Side-chain swaps in a nanobody designed against a DUF7683 domain-containing protein

The target is a DUF7683 domain-containing protein, possibly just one domain of it: MKHVMMGVPQGEDFASFEKEIPVSVADLKPIMGWVKDDDCVYDYRLTAEQISAIEQLCSLELPKNFELFLTCNA

The starting binder is a nanobody (VHH): QVQLQESGGGVVGPGGSLRLACAFSGRISSINVKAWFRQTPGEERDFVAAITRFSGSTSYGDFVEGRFTITRDNAKNTVNLQMNFLKPEDTADYYCAAMRMYSPTDYDIYWGQGTQVTVSS

Modelled complex:
């Protein structure tokens, strides 16, 4: 399973940022509040707290001034 | 500021088909899940179907039993519910919903005004 960060510039409808992030479902569970197996297959709009936690987990910096979403590809 | 407008409700006989549509407008850039719910008088709204914005993953309430299909058109900001093999038990007001989902339990939800589906023998 691949986890992908999608970024939509503020005020637009289409993503212009897309990055696969190197994380597991287990790593994301405490950040995303997932408890059911199917929770990980949905799209989630990320809060500032979730973004910061993912940045720390992956040692990366995510773009500012985007609405960021976490999604997955099988 | 999210506006939702349902259409396509009506009356059909058992085993019939209907196609519901919902148009979304306003501040929709952060909406990541679009859904249908239904409600009978005196009951809470029941989940019918949902589709995600980027992955296109779908989910359905148990009572759907493979009879309904949710689809989306992101360019038109619409979502549709194809309902086949309708039963009298499917009689309800059907509401489209737009969701900003942060986690499975942390989300905002915006409702349409509903469209009536009546399945009569």
């Amino acid at each position: 399973m691949k986890h992908v960060m999608m970024g939509v510039p503020q005020g637009e409808d289409f993503a212009s940022f897309e990055k696969e992030i190197p994380v597991s479902v287990a790593d994301l569970k405490p950040i995303m509040g997932w408890v059911k197996d199917d929770d990980c297959v949905y799209d989630y709009r990320l809060t500032a707290e979730q973004i910061s936690a993912i940045e720390q987990l992956c040692s990366l910096e995510l773009p500012k001034n985007f609405e960021l979403f976490l999604t997955c590809n099988a | 500021q999210v506006q939702l407008q349902e259409s396509g409700g009506g009356v059909v006989g058992p085993g019939g088909s209907l196609r519901l549509a919902c148009a979304f407008s306003g501040r929709i850039s952060s909406i990541n899940v679009k859904a249908w719910f239904r409600q009978t008088p005196g009951e809470e709204r029941d989940f019918v179907a949902a589709i995600t914005r980027f992955s296109g993953s779908t989910s359905y309430g148990d009572f759907v039993e493979g009879r309904f299909t949710i689809t989306r058109d992101n360019a038109k900001n619409t979502v549709n519910l194809q309902m086949n093999f309708l039963k009298p038990e499917d009689t309800a007001d059907y509401y489209c919903a737009a969701m900003r989902m942060y986690s499975p339990t942390d989300y905002d939800i915006y409702w349409g005004q509903g469209t009536q589906v009546t399945v009569s023998s």

Residues are numbered sequentially along each chain, not by an antibody scheme. Every structure and every effect on binding here comes from a model's predictions and scores, not from measurement.

The nanobody sits across the target's Tyr42–Arg45 loop. In CDR1, Asn32 hydrogen-bonds to the backbone of target Asp43, and Ser29 to target Glu67. In CDR2, Thr52, Arg53, Phe54 and Ser55 surround that same aspartate, with Phe54 also resting on target strand residues Met6, Phe69 and Thr71. In CDR3, Met101 pairs backbone to backbone with target Arg45, while Tyr102 and Pro104 cover the neighboring surface. Each variant is built on, and compared with, the best design so far, called the parent sequence.

1. The variant p.Ser55Tyr/p.Ser57Ala is predicted to bind more tightly and becomes the parent sequence. In CDR2, Ser55 gives up its hydrogen bond to target Asp43, and the longer tyrosine lies against target Val4, Thr71, Cys72 and Asn73 while hydrogen-bonding to Glu18. Binder Ala57 cannot keep serine's bond to the target Val41 backbone, and binder Ser29 loses its bond to Glu67. The newly covered surface plausibly outweighs these losses, though the swaps are not tested separately.

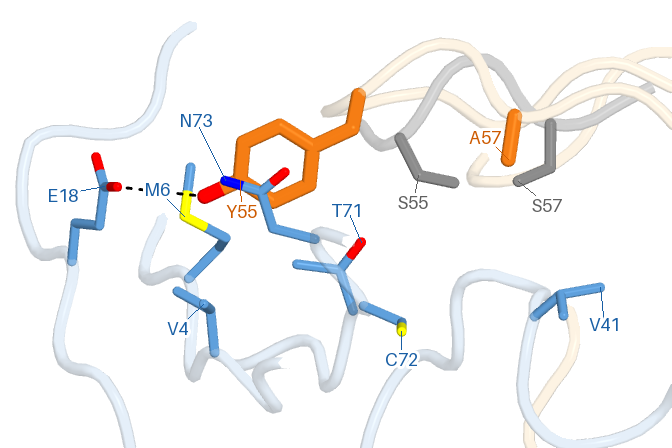
The swaps p.Ser55Tyr/p.Ser57Ala near target Val4, Glu18, Val41 and Thr71–Asn73, with old side chains gray, new ones orange and target residues blue. Throughout, dashed lines are the polar contacts of just the one model drawn; the text goes by what most predictions agree on, which may be fewer bonds.

2. With p.Tyr55Asn, predicted binding is about the same, and the parent sequence stays. The ring's packing and its bond to target Glu18 disappear. Asparagine instead hydrogen-bonds to target Thr71 and the backbones of Val41 and Cys72, and its own backbone bonds to Asp43. A compact amide with well-placed polar partners can apparently substitute for the aromatic ring here.

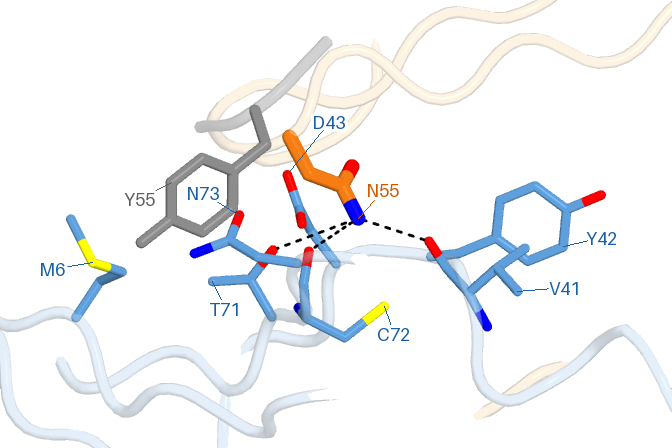
The swap p.Tyr55Asn with target Val41, Asp43, Thr71 and Cys72.

3. The pair p.Ser29Gly/p.Arg53His is inferior by the score and is dropped. Position 29 in CDR1 only grazes the target with either residue. In CDR2, His53 keeps the main-chain bond to target Asp43 but lacks arginine's bond to the backbone of target Asp13. Shorter reach is a likely cost, although glycine could also loosen CDR1.

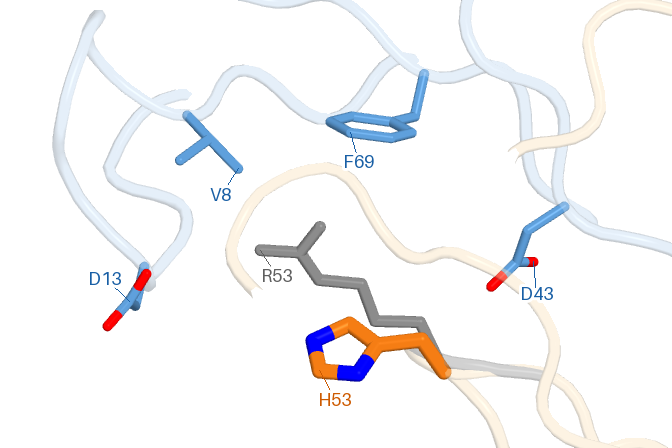
The swap p.Arg53His with target Val8, Asp13, Asp43 and Phe69.

4. A predicted gain comes with p.Thr52Asn/p.Ala57Ser, and both swaps enter the parent sequence. Like threonine, binder Asn52 nestles against target Tyr42 and Asp43, but its amide adds hydrogen bonds to the backbones of Val41 and Asp43. The restored Ser57 merely brushes target Val41, as alanine does. The contacts therefore point to position 52, without proving it responsible.

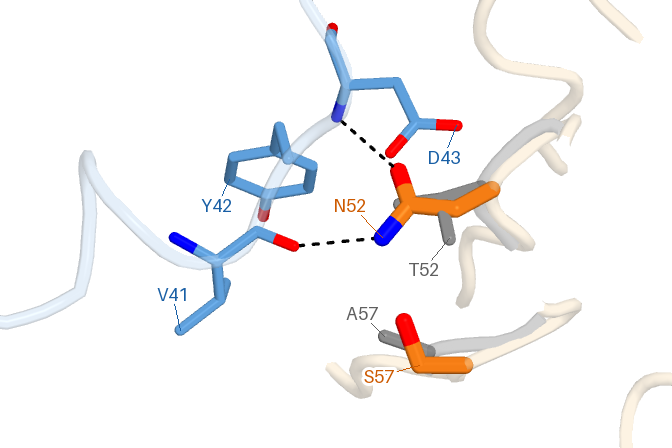
The swaps p.Thr52Asn/p.Ala57Ser beside target Val41, Tyr42 and Asp43.

5. The CDR3 variant p.Met101Ala/p.Ser103Gly is predicted to bind more weakly and is not kept. Ala101 preserves the backbone pairing with target Arg45 and still touches Tyr44, but no longer reaches Tyr42. Position 103 has little contact either way, while binder Pro104 trades target Tyr44 for Gly33. Reduced cover of the target's tyrosines, a more flexible loop, or both could explain the loss.

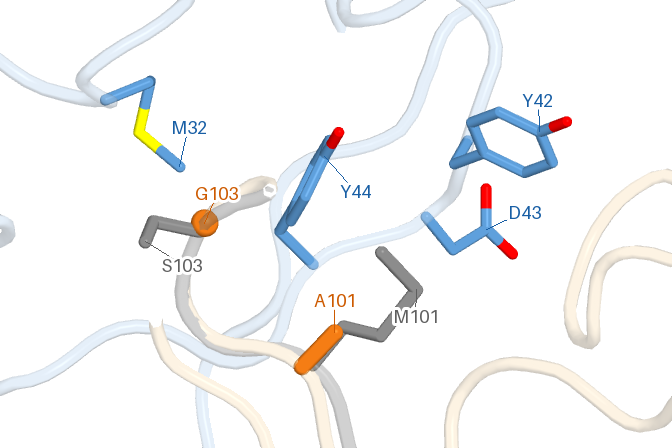
The swaps p.Met101Ala/p.Ser103Gly with target Met32 and Tyr42–Tyr44.

6. Combining p.Arg27Trp/p.Arg53Thr gives a large predicted loss, and neither swap is retained. In the parent sequence, CDR1's Arg27 has no stable contact with the target, whereas Arg53 links target Asp13 and Asp43. The variant cannot be placed on the target reliably, so its contacts are unknown. Losing the long arginine at 53 would fit variant 3, but the bulky tryptophan may also matter.

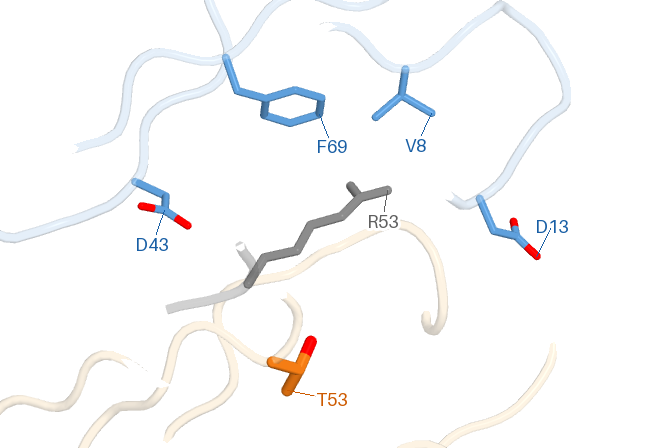
The swap p.Arg53Thr, overlaid on the parent's pose, with target Val8, Asp13, Asp43 and Phe69.

7. The single swap p.Met101Leu leaves the score essentially level, so methionine stays. Binder Leu101 reproduces the packing against target Tyr42 and Tyr44 and the backbone bond to Arg45. Read alongside variant 5, this suggests that the position needs enough hydrophobic bulk to span these rings, rather than methionine specifically.

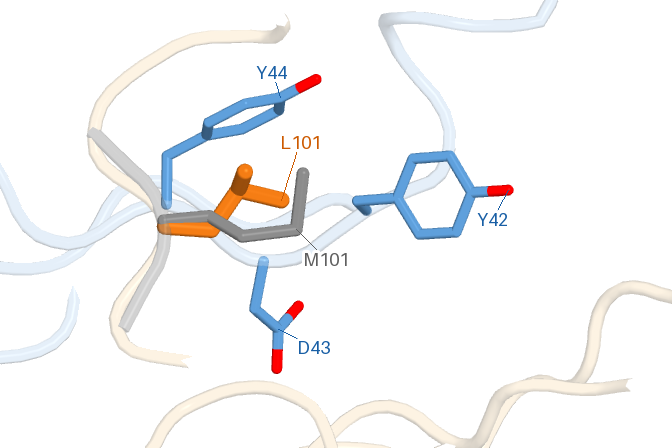
The swap p.Met101Leu with target Tyr42, Asp43 and Tyr44.

8. The variant p.Asn52Val/p.Tyr55Gln is far inferior by the score and is set aside. Binder Val52 still sits against target Tyr42 and Asp43, but its nonpolar side chain cannot hydrogen-bond to the loop's backbone. Gln55 bonds to target Asn73, with neither tyrosine's packing nor the network asparagine forms in variant 2. CDR2 seems weakened at both positions, in unknown proportions.

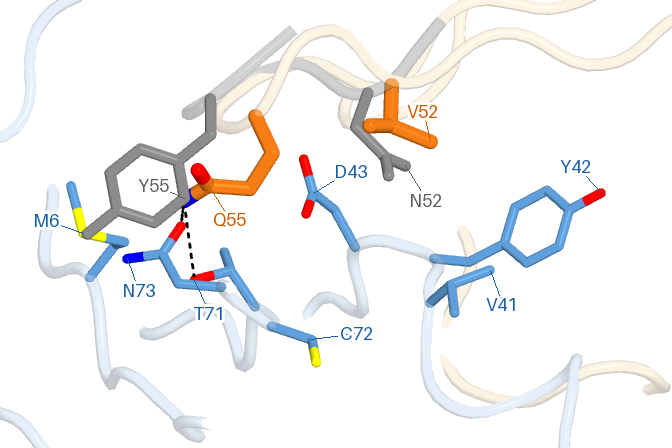
The swaps p.Asn52Val/p.Tyr55Gln with target Val41–Asp43 and Thr71–Asn73.

9. With p.Phe54Leu/p.Ser59Thr, the nanobody is predicted to bind much more weakly, and the parent sequence stands. Binder Phe54 occupies a hydrophobic patch of target Met6, Val8, Ala15 and Phe69. Leucine keeps Met6 and Phe69 and touches Asp43 and Thr71, but misses Val8 and Ala15. Further along CDR2, Thr59 only skims target Tyr42, against which serine packs. An underfilled patch is a reasonable explanation, though position 59 may share the cost.

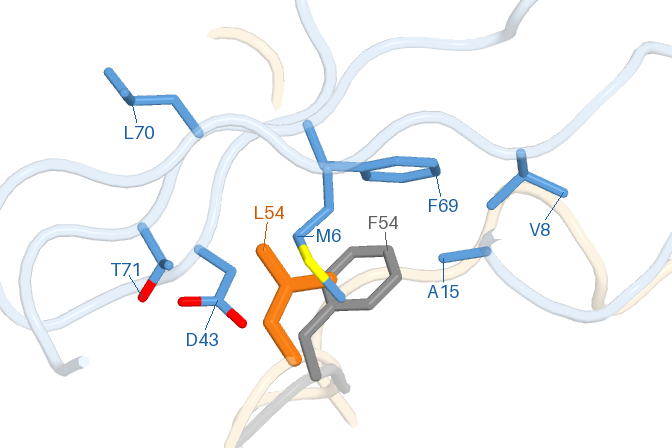
The swap p.Phe54Leu among target Met6, Val8, Ala15, Phe69 and Thr71.

10. On its own, p.Asn32Ser is superior by the score and joins the parent sequence. This CDR1 serine makes the same contacts as asparagine, hydrogen-bonding to the target Asp43 backbone and lying against Asp43, Tyr44 and Phe69. Elsewhere, binder Tyr55 shifts from target Val4 to Met6, and binder Tyr102 loses a hydrogen bond to target Arg45. The contacts do not explain the gain; perhaps the smaller side chain fits more easily.

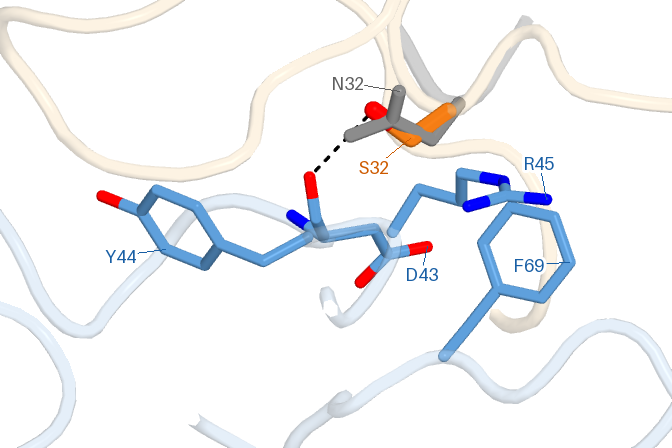
The swap p.Asn32Ser with target Asp43, Tyr44, Arg45 and Phe69.

11. The swaps p.Ser29Tyr/p.Tyr102Thr bring a predicted loss and are discarded. Binder Tyr29 gains packing against target Gly11 and Glu67, where serine makes only glancing contact. In CDR3, Thr102 keeps target Thr47 and the main-chain bond to Gln50 but loses contact with Arg45. Aromatic rings pack well against arginine, so this lost contact may outweigh anything added in CDR1.

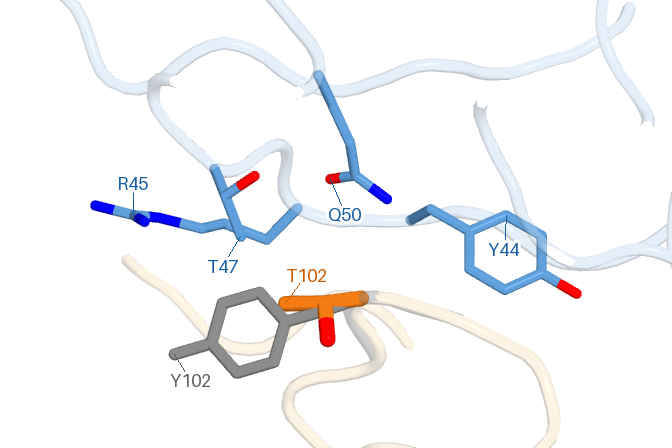
The swap p.Tyr102Thr with target Tyr44, Arg45, Thr47 and Gln50.

12. The pair p.Ser32Arg/p.Tyr55Ser is predicted to bind far more weakly and goes no further. No dependable pose emerges, so only the old contacts offer clues. Binder Ser32 sits against target Asp43, Tyr44 and Phe69, where arginine may be too large despite the nearby negative charge. Serine at 55 also removes the ring that covers target Met6 and Thr71–Asn73.

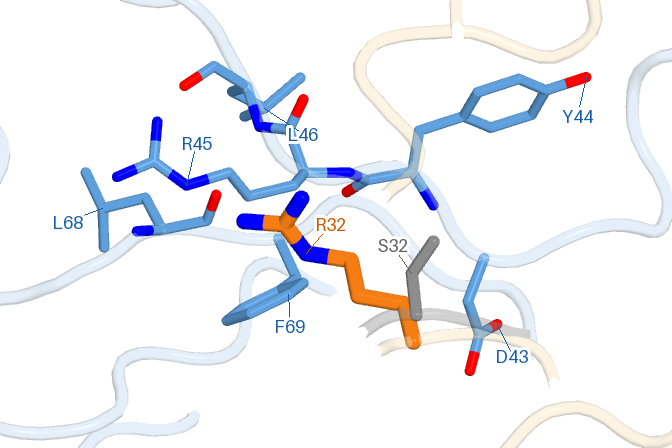
The swap p.Ser32Arg, overlaid on the parent's pose, with target Asp43–Arg45 and Phe69.

13. The variant p.Tyr55Phe/p.Pro104Arg is inferior by the score, leaving the parent sequence unchanged. Binder Phe55 still covers target Thr71–Asn73 and exchanges Met6 for Val4, but has no hydroxyl to offer Glu18. In CDR3, Arg104 forms a salt bridge with target Asp39 and touches Tyr42, while giving up proline's packing on Trp34 and Tyr44. The new charge pair apparently fails to make up for what the swaps remove.

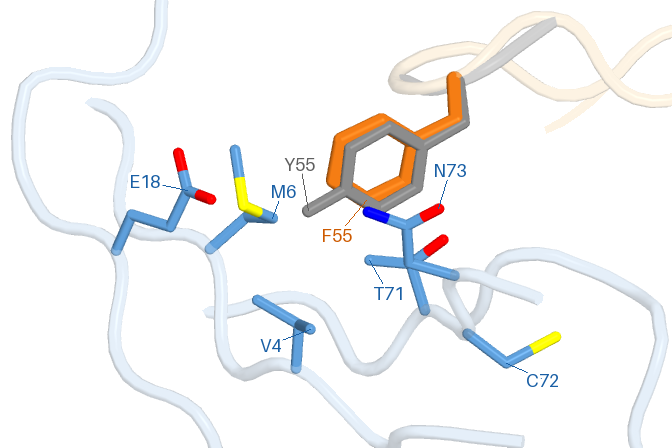
The swap p.Tyr55Phe with target Val4, Met6, Glu18 and Thr71–Asn73.

14. A large predicted loss follows p.Tyr55Glu/p.Tyr102Val, and both tyrosines stay. Binder Glu55 finds no lasting contact, possibly because its negative charge is unwelcome near target Glu18 and Asp43. Val102 only grazes target Tyr44 and Arg45, losing the packing on Thr47 and the main-chain bond to Gln50. CDR2 and CDR3 thus lose contacts together.

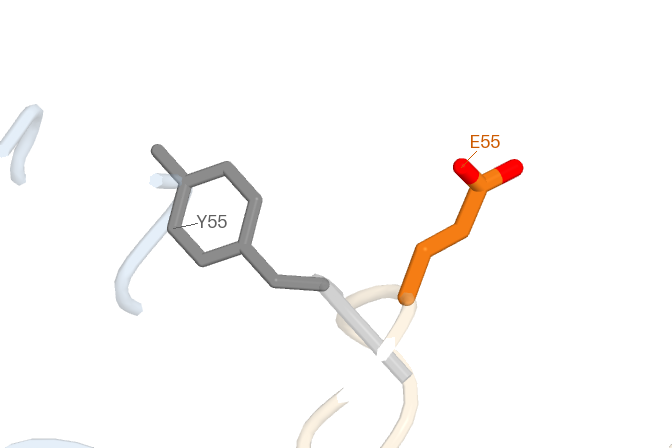
The swap p.Tyr55Glu, with the old binder overlaid on the new pose and no target residue near enough to draw.

15. The variant p.Tyr55Ser/p.Arg100Phe is much inferior by the score and is not carried forward. Binder Ser55 offers only a main-chain bond to target Asp43, abandoning the strand surface and Glu18. In CDR3, Phe100 hardly meets target Arg45, against which Arg100 packs. The stripped contacts at 55 look like the larger cost, although the pair cannot establish that.

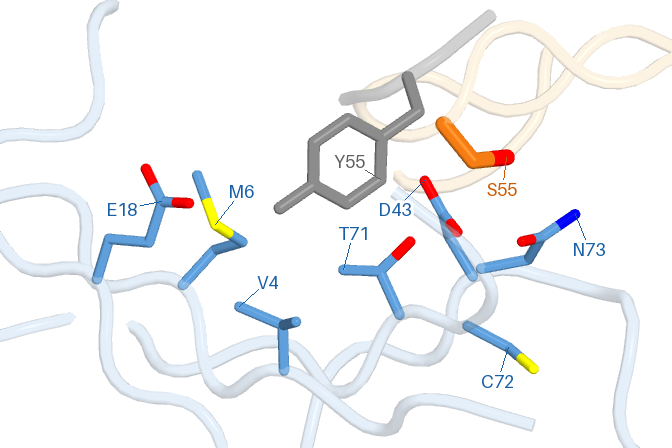
The swap p.Tyr55Ser with target Met6, Glu18, Asp43 and Thr71–Asn73.

16. With p.Arg100Thr, predicted binding is practically unchanged, and the parent sequence is retained. Binder Thr100 packs against target Arg45 just as arginine does. Removing a positive charge from beside another might be expected to help, but here the contact seems to need neither arginine's charge nor its length.

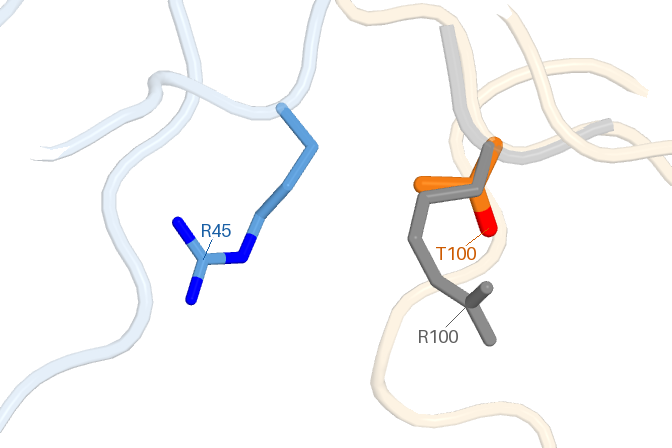
The swap p.Arg100Thr beside target Arg45.

The best design overall is variant 10, which differs from the start by p.Asn32Ser/p.Thr52Asn/p.Ser55Tyr. It is far superior to the starting design by the score, and its interface is modelled with confidence.

Its sequence is: QVQLQESGGGVVGPGGSLRLACAFSGRISSISVKAWFRQTPGEERDFVAAINRFYGSTSYGDFVEGRFTITRDNAKNTVNLQMNFLKPEDTADYYCAAMRMYSPTDYDIYWGQGTQVTVSS

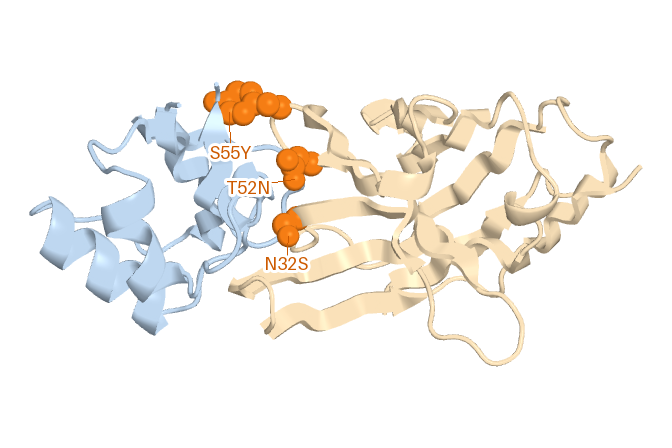
The final complex, with the target pale blue, the binder pale orange and the side chains that differ from the start as orange spheres.

Against this target, the predictions favor small polar side chains that hydrogen-bond to the backbone around target Asp43, namely serine at binder position 32 and asparagine at 52. Beside them, they favor a long arginine at 53 reaching target Asp13, and phenylalanine at 54 filling the hydrophobic patch around target Met6 and Phe69. Binder position 55 does best when it engages the target's Thr71–Asn73 strand, through either tyrosine's packing or asparagine's hydrogen bonds. In CDR3, the preferred residues are methionine or leucine at 101 across target Tyr42 and Tyr44, tyrosine at 102 against Arg45, and proline at 104 against Trp34, while position 100 accepts arginine or threonine.

The predictions disfavor a bulky residue at binder position 32, a nonpolar one at 52, smaller side chains at 53, 54, 101 or 102, serine, glutamine or glutamate at 55, and arginine at 104. These cautions all come from paired swaps, so each is less certain than a result from a single swap.